Student: How does an antibody grip a site where exposed leucine, methionine and tyrosine side chains lie among charged residues, beside a pair of cysteines? The target is a glutaredoxin related protein from Bacillaceae, and the binder is an Fv.

Target sequence: MKIVLYSKENCCLCDEAKDILRELQVEWEEVDIYKDERLLERYHLMIPVIEMNGDIVAYGRIHKDVIRKRLQQIRSS

Starting binder: VH: EVTLKESGPALVKPTQTLTLTCTFSGFSLSTSGPYVGWIRQPPGKALEWLANIVVDDIKDYNPSLKNRLTISKDTSKNQVVLTMTNMDPVDTATYYCARYRPKGLTVWGQGTMVTVSS VL: DIQMTQSPSSLSASVGDRVTITCLASEDIDDNLAWYQQKPGKAPKLLIYAASNLQSGVPSRFSGSGSGTDYTLTISSLQPEDFATYYCQQLDIPLTTFGGGTKVEIK

Backbone model:
């Protein structure tokens, strides 16, 4: 399972998203959208964005329950 | 130059459904950024956000109006469409579409006035 | 959703005055704030994006400042063409809310 967090520097919501991922004890790749013009165009009004296996599972104000349920679904298949 | 133009009826009767289109020129909706929103302004009043359509057809609506609004893209016509049900005289406003871009590249249409009356 | 409280709702000032308009967000919006100028019968015109960045073609007498929940638009020396209504907008997807506006009248 591949988890990616799209973020930027100095981002309170991004810090909250990372705290959630740490609490759920999952590993993730963090990607700064300001370092890639294509990512900036795609995600500039959505960050933070969590993708799992290439699918957007949560964005903006991220809730732990949403992530936990998605993890359970993937682990069950 | 990138431009947006709103179109739809100037007059709508109470209870009818309003359909507005935002037509884009100077870029293709299928190959360009995905962020388009609708905003309205009643005469003499403040701007009010209605809806956005963003990446992967993710849609966001003003919570006070979400039961009445539908936003969609028609990439074949290079259009974004807003539908608003059960129109009332209080919905009389100028309706704008806007395309949000990073780094100050946001573009607004010139607006279309919609009057709701018998 | 995020409430934007804009003040004052209106003001009158003389040419050359320093004008300050404030927007308060109900939550931290991480500088995701735009300022617009709107003249009667026209669509809003972007002045400032990301709280403090001046849009191309906007006079340098306009500036934006602030962080967190408190944001300010300043006109350092008011000109006759600055008669307009000014709006802030927070751009935190999914909800992009506007302040109530500030009408600036020239004495």
């Amino acid at each position: 399972m591949k988890i990616v967090l799209y973020s930027k520097e100095n981002c309170c919501l991004c810090d909250e998203a990372k705290d959630i991922l740490r609490e759920l004890q999952v590993e993730w790749e963090e990607v700064d959208i300001y370092k890639d013009e294509r990512l900036l165009e795609r995600y500039h009004l959505m960050i933070p964005v969590i993708e799992m296996n290439g699918d957007i599972v949560a964005y903006g104000r991220i809730h732990k329950d949403v992530i936990r349920k998605r993890l359970q679904q993937i682990r069950s298949s | 130059e990138v431009t947006l133009k709103e179109s739809g009826p100037a007059l709508v009767k109470p209870t009818q459904t309003l359909t507005l289109t935002c037509t884009f020129s100077g870029f293709s909706l299928s190959t360009s950024g995905p962020y388009v929103g609708w905003i309205r302004q009643p005469p003499g009043k403040a701007l009010e956000w209605l809806a956005n359509i963003v990446v992967d057809d993710i849609k966001d609506y003003n919570p006070s109006l979400k039961n009445r609004l539908t936003i969609s893209k028609d990439t074949s016509k290079n259009q974004v469409v807003l539908t608003m049900t059960n129109m009332d005289p209080v919905d009389t406003a100028t309706y704008y579409c806007a395309r949000y871009r990073p780094k100050g590249l946001t573009v607004w249409g010139q607006g279309t006035m919609v009057t709701v009356s018998s | 959703d995020i409430q934007m409280t804009q003040s004052p709702s209106s003001l009158s000032a003389s040419v050359g005055d320093r004008v300050t308009i404030t927007c308060l967000a109900s939550e931290d919006i991480d500088d995701n704030l735009a300022w617009y100028q709107q003249k009667p019968g026209k669509a809003p015109k972007l002045l400032i994006y990301a709280a403090s960045n001046l849009q191309s073609g906007v006079p340098s007498r306009f500036s934006g400042s602030g962080s967190g929940t408190d944001y300010t638009l300043t006109i350092s020396s008011l000109q006759p063409e600055d008669f307009a209504t000014y709006y802030c907008q927070q751009l935190d997807i999914p909800l992009t809310t506007f302040g109530g506006g500030t009408k600036v009248e020239i004495k």

Tutor: It has to cover the greasy groups while finding partners for the polar ones it buries. All the structures and binding effects we discuss are predicted, not measured. Binder residues carry HC or LC, for heavy or light chain, and unlabelled residues are the target's. Numbering runs sequentially along each chain. Each step modifies the parent sequence, the best design so far.

Student: HC Tyr35 in CDR-H1 hydrogen-bonds to the Arg42 backbone and lies against Arg42, His44, Leu45 and Met46. HC Tyr100 in CDR-H3 touches Leu45. What do HC Tyr35Trp and HC Tyr100Ile together do to the interaction?

Tutor: They are predicted to loosen it. No reliable bound arrangement emerges, so contacts cannot explain the loss, and neither substitution can be singled out.

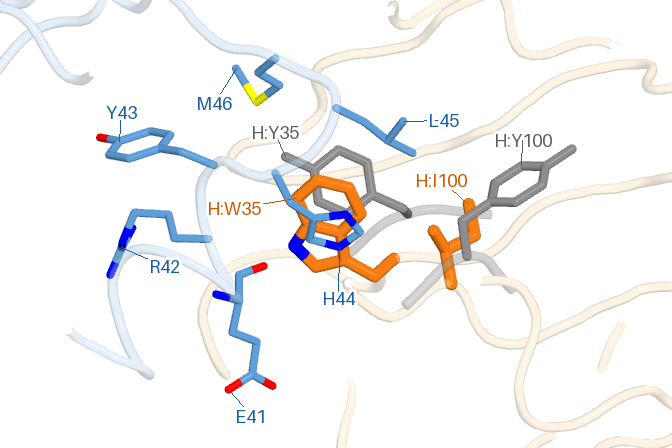
HC Tyr35Trp and HC Tyr100Ile near Arg42, His44, Leu45 and Met46, with old side chains gray, new ones orange and target residues blue. Each close-up shows one of several predicted models, with close polar atoms joined by dashes; only those that persist from model to model count as bonds in the text.

Student: HC Pro102 in CDR-H3 rests against Leu40, Glu41 and His44. Does HC Pro102Asp help or hurt?

Tutor: It hurts predicted binding. The pose is uncertain, but a carboxylate beside Glu41 would plausibly be repelled.

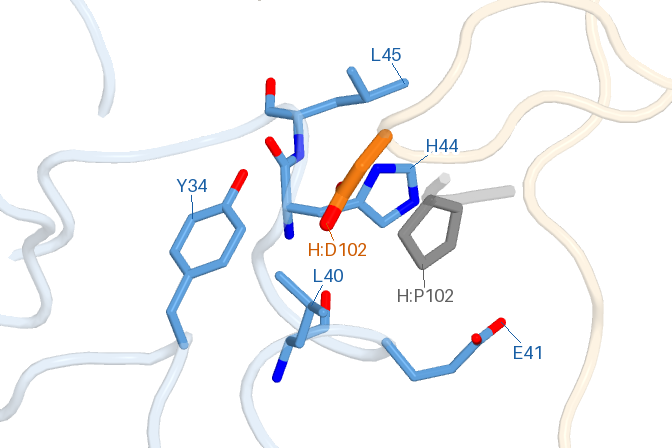
HC Pro102Asp, laid onto the earlier pose, near Leu40, Glu41 and His44.

Student: LC Asp30 in CDR-L1 touches Cys12 and hydrogen-bonds to its backbone. Predict the consequence of LC Asp30Val for target engagement.

Tutor: Probably weaker engagement. The predicted placement is unreliable, though valine's side chain cannot accept that hydrogen bond, which may matter.

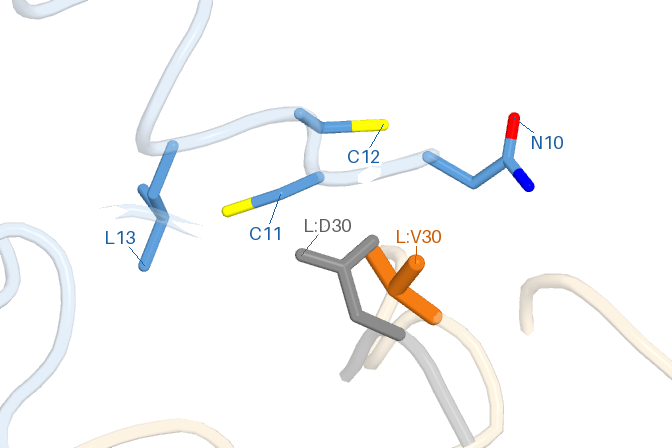
LC Asp30Val, laid onto the earlier pose, near Cys11 and Cys12.

Student: HC Val54 in CDR-H2 touches Met46. If the binder carried HC Val54Leu, would binding get stronger?

Tutor: Yes, it is predicted to, and the substitution joins the parent sequence. Leucine still meets Met46, and HC Asp60 now also leans on Tyr59. The longer hydrocarbon may fit the flexible methionine more snugly.

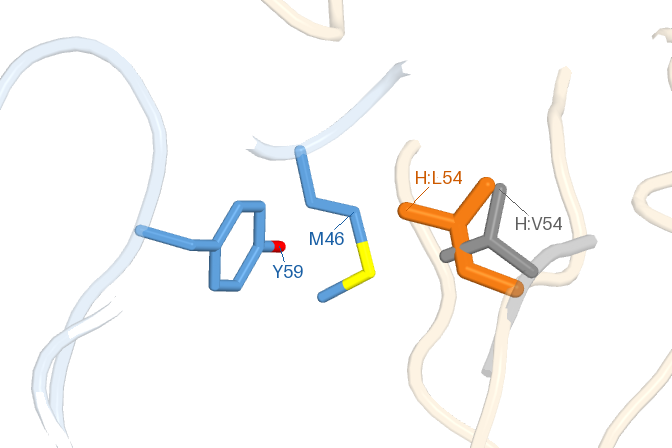
HC Val54Leu with Met46 and Tyr59.

Student: LC Asp92 in CDR-L3 touches Leu13 and forms a salt bridge with Arg61. Should I expect LC Asp92Tyr to leave binding intact, or change it?

Tutor: Expect a change for the better, so it is carried forward. Tyrosine gives up the salt bridge but stays against Leu13. A ring probably covers that leucine better than a carboxylate, which is costly to pull out of water.

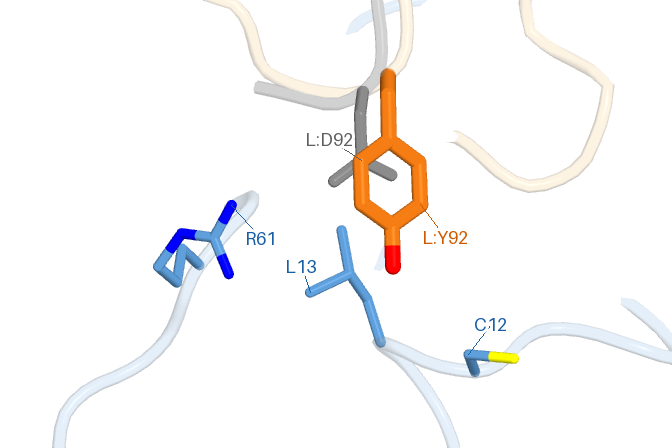
LC Asp92Tyr with Cys12, Leu13 and Arg61.

Student: HC Val55 in CDR-H2 contacts Arg42 and Met46. Say what HC Val55Pro does to the interaction.

Tutor: It loosens the modelled interaction. Proline reaches only Arg42, and HC Arg101 loses a backbone hydrogen bond to His44, although HC Arg99 gains a salt bridge with Glu41. Uncovering Met46 may be part of the cost.

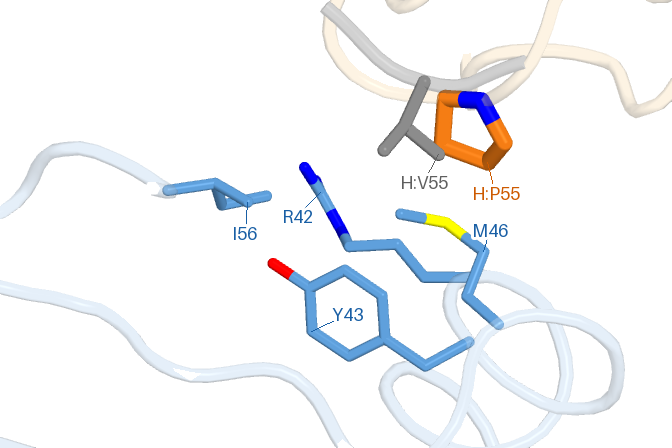
HC Val55Pro with Arg42 and Met46.

Student: LC Tyr92 sits on Leu13, while LC Ile93 only grazes Leu13 and Arg61. Do LC Tyr92Trp and LC Ile93Phe help or hurt?

Tutor: Together they hurt, by prediction. Tryptophan keeps Leu13, phenylalanine reaches Leu45 and Tyr59, and HC Leu54 also meets Tyr59. However, HC Asp60 stops leaning on Tyr59, and HC Arg101 loses its bond to His44. The larger rings may shift the fit elsewhere.

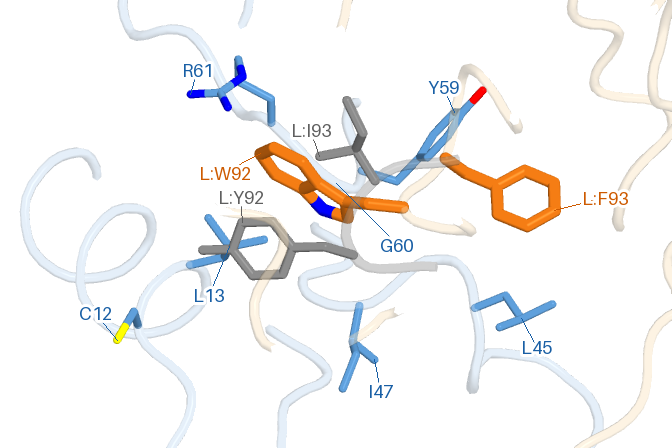
LC Tyr92Trp and LC Ile93Phe with Leu13, Leu45, Tyr59 and Arg61.

Student: HC Tyr35 still has its hydrogen bond and its contacts with Arg42, His44, Leu45 and Met46. What do you predict for engagement with HC Tyr35Val?

Tutor: Probably no change in predicted engagement, and the parent sequence stays. Valine hardly reaches the helix, while LC Thr96 gains contact with Leu45, perhaps compensating.

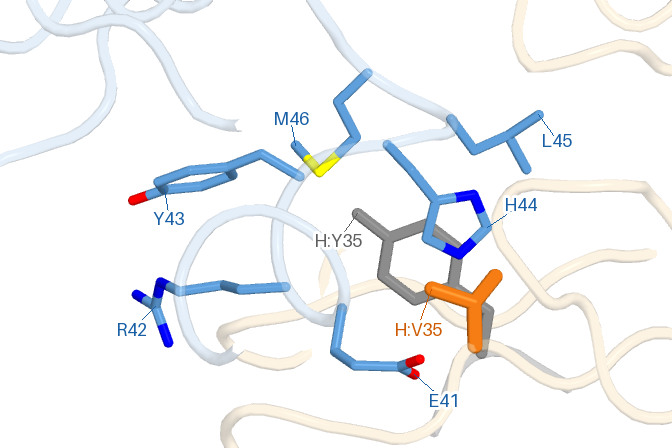
HC Tyr35Val beside the target stretch from Glu41 to Met46.

Student: LC Asp30 now only brushes Asn10, Cys11 and Cys12, and LC Tyr92 touches Leu13. With LC Asp30Ile and LC Tyr92Leu, would binding get stronger?

Tutor: No, it is predicted to weaken greatly. Isoleucine lies against both cysteines and leucine keeps Leu13, so the contacts do not explain the drop. This step cannot separate the two effects.

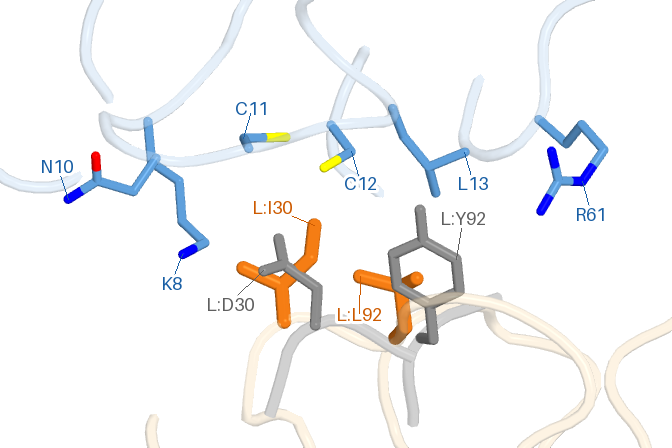
LC Asp30Ile and LC Tyr92Leu with Cys11, Cys12 and Leu13.

Student: Given that same glancing contact, should I expect LC Asp30Glu to leave binding intact, or change it?

Tutor: Expect it to improve, and glutamate enters the parent sequence. It touches Cys12 and hydrogen-bonds to its backbone, although HC Arg101 loses its bond to His44. The extra methylene probably brings the carboxylate back within reach.

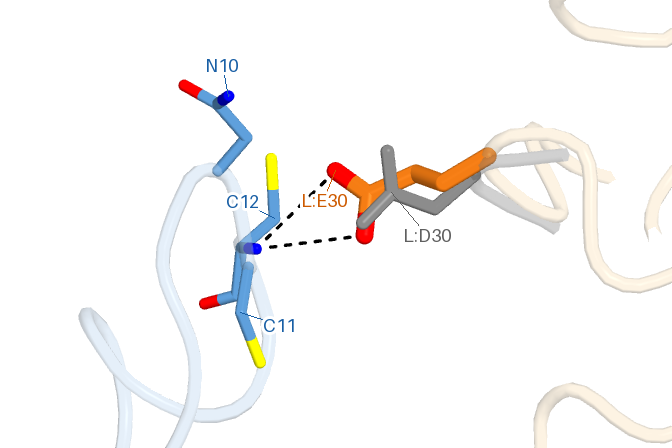
LC Asp30Glu with Asn10, Cys11 and Cys12.

Student: With LC Glu30 bonded to the Cys12 backbone, what does LC Glu30Leu do to the interaction?

Tutor: It loosens the predicted interaction. Leucine touches both cysteines but loses the hydrogen bond. LC Tyr92 gains one to the Leu13 backbone and LC Thr96 meets Leu45, without making up the difference. As with valine, hydrocarbon seems a poor replacement for an acceptor here.

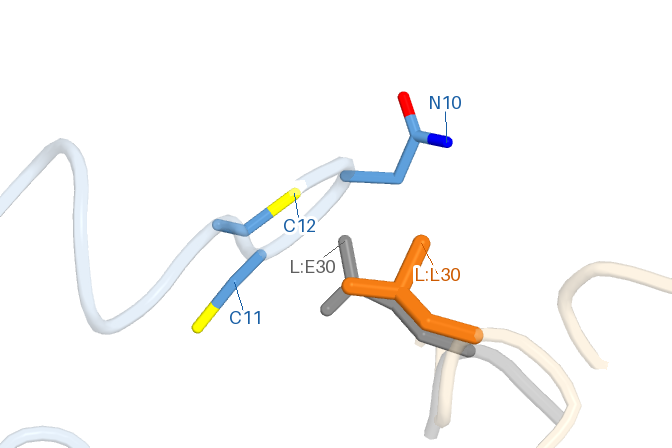
LC Glu30Leu with Asn10, Cys11 and Cys12.

Student: Back to HC Pro102, against Leu40, Glu41 and His44. Does HC Pro102Ser help or hurt?

Tutor: Neither, in the prediction, so proline stays. Serine keeps Leu40 and His44 and hydrogen-bonds to Glu41, while HC Arg101 regains its bond to His44. These polar contacts may offset losing the ring.

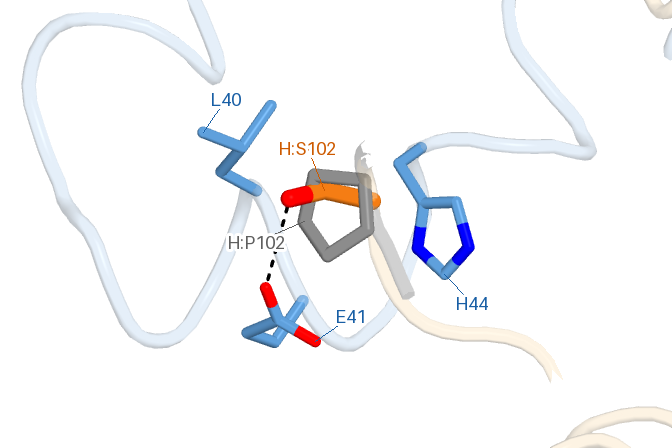
HC Pro102Ser with Leu40, Glu41 and His44.

Student: HC Tyr35 lies along the helix from Arg42 to Met46, and HC Leu54 touches Met46. Predict the consequence of HC Tyr35Asp with HC Leu54Val.

Tutor: Much weaker engagement is predicted, with no trustworthy pose. The step reverses an earlier gain and may put a charge against Leu45 and Met46, but each substitution's share is unknown.

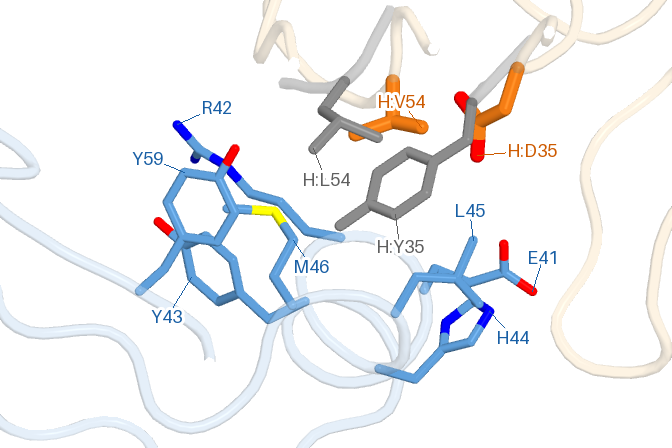
HC Tyr35Asp and HC Leu54Val with Arg42, Leu45, Met46 and Tyr59.

Student: HC Tyr35Phe keeps the ring but removes the hydroxyl that bonds to the Arg42 backbone. Would binding get stronger?

Tutor: No, computed binding stays about the same, and tyrosine remains. Phenylalanine touches Arg42, His44 and Leu45, losing Met46 and the hydrogen bond. Together with the valine result, this suggests that the bond is dispensable.

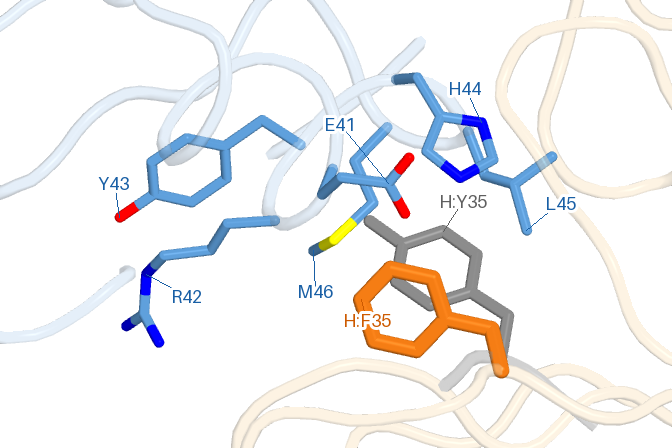
HC Tyr35Phe with Arg42, His44, Leu45 and Met46.

Student: HC Asp60 in CDR-H2 touches and hydrogen-bonds to Tyr59. LC Pro94 in CDR-L3 rests on Tyr59 and Gly60. Should HC Asp60Glu with LC Pro94Ala leave binding intact, or change it?

Tutor: The predicted change is for the better, and both are kept. Glutamate preserves the Tyr59 contacts, while alanine meets Leu45 instead. LC Thr96 also reaches Leu45, and HC Tyr35 adds a hydrogen bond to the Tyr43 backbone. A longer acid and a freer loop may let the interface resettle, but the credit belongs to the pair.

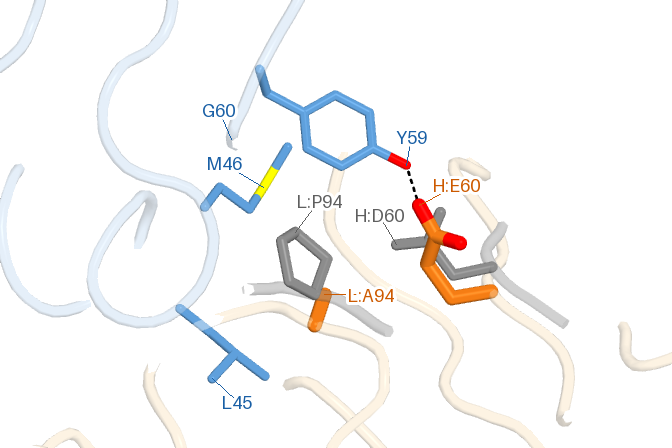
LC Pro94Ala and HC Asp60Glu with Leu45, Tyr59 and Gly60.

Student: HC Arg101 in CDR-H3 lies against Glu41 in a salt bridge. Say what HC Arg101His does to the interaction.

Tutor: Nothing notable; the modelled interaction holds, and arginine stays. Histidine only skims Glu41 and His44, but HC Arg99 takes up a salt bridge with Glu41, probably covering the loss.

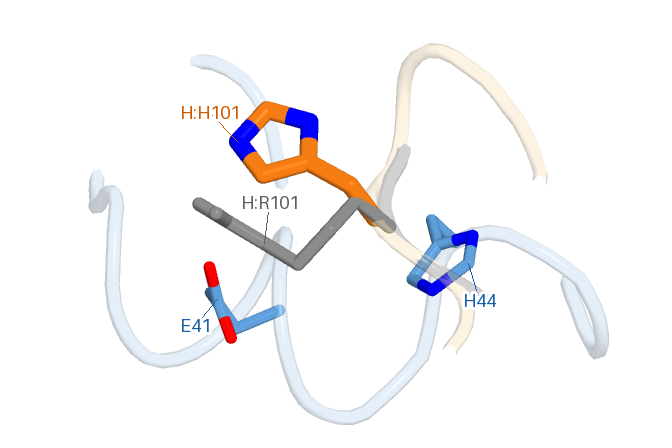
HC Arg101His with Glu41 and His44.

Student: HC Pro102 contacts Leu40, Glu41 and His44, and LC Glu27 in CDR-L1 forms a salt bridge with Arg61. Do HC Pro102Asn and LC Glu27His help or hurt?

Tutor: They hurt predicted binding badly. Asparagine scarcely meets His44, and histidine finds no stable partner. LC Ile93 also loses Arg61, and LC Ala94 and LC Thr96 lose Leu45. Disturbing both spots may unseat CDR-L3, though neither substitution is tested alone.

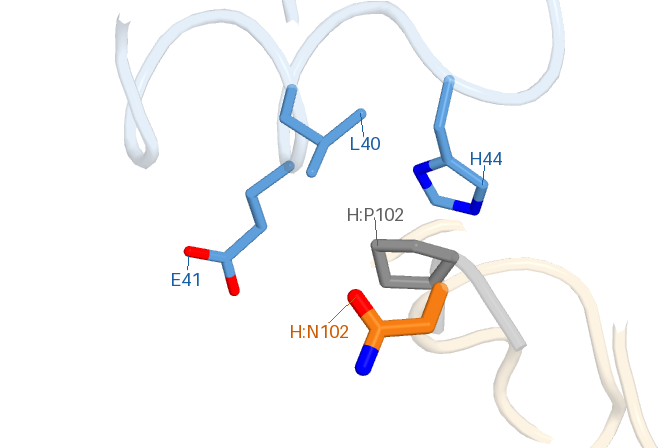
HC Pro102Asn with Leu40, Glu41 and His44.

Student: Which design comes out best overall?

Tutor: The one carrying HC Val54Leu, HC Asp60Glu, LC Asp30Glu, LC Asp92Tyr and LC Pro94Ala. Its predicted binding is far better than the starting binder's, and its interface is modelled with confidence.

Final binder: VH: EVTLKESGPALVKPTQTLTLTCTFSGFSLSTSGPYVGWIRQPPGKALEWLANILVDDIKEYNPSLKNRLTISKDTSKNQVVLTMTNMDPVDTATYYCARYRPKGLTVWGQGTMVTVSS VL: DIQMTQSPSSLSASVGDRVTITCLASEDIEDNLAWYQQKPGKAPKLLIYAASNLQSGVPSRFSGSGSGTDYTLTISSLQPEDFATYYCQQLYIALTTFGGGTKVEIK

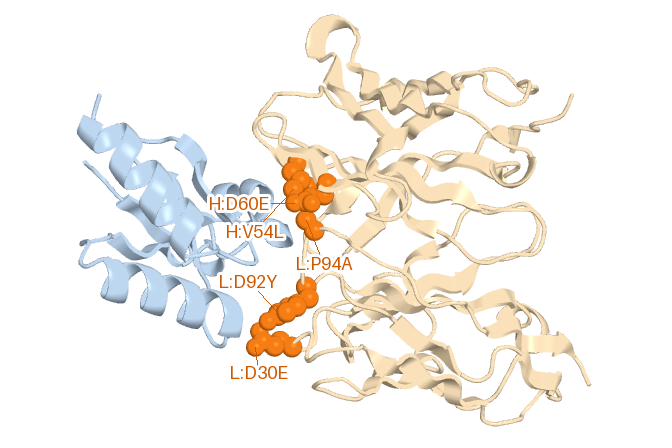
The whole final complex, with the target pale blue, the binder pale orange and side chains that differ from the start as orange spheres.

Student: So what does this target want from a binder?

Tutor: The predictions favor covering its exposed hydrophobic residues. That means leucine at HC 54 and valine at HC 55 on Met46, and tyrosine at LC 92 on Leu13. HC Ile58 covers Ile56 and Tyr59, while HC Tyr100, LC Leu91, LC Ala94 and LC Thr96 gather around Leu45.

They also favor acids with enough reach: glutamate at LC 30 for the Cys12 backbone and, paired with LC Ala94, glutamate at HC 60 for Tyr59. Salt bridges join HC Asp56 to Arg42, HC Arg101 to Glu41 and LC Glu27 to Arg61. Some positions look forgiving, since HC 35 tolerates phenylalanine or valine, HC 101 histidine and HC 102 serine.

The predictions argue against aliphatic side chains at LC 30, aspartate at HC 102 and proline at HC 55. They also disfavor bulky rings at LC 92 and LC 93 together, and replacing HC Pro102 and LC Glu27 with asparagine and histidine. Tryptophan or aspartate at HC 35 is suspect, though each is seen only alongside another substitution.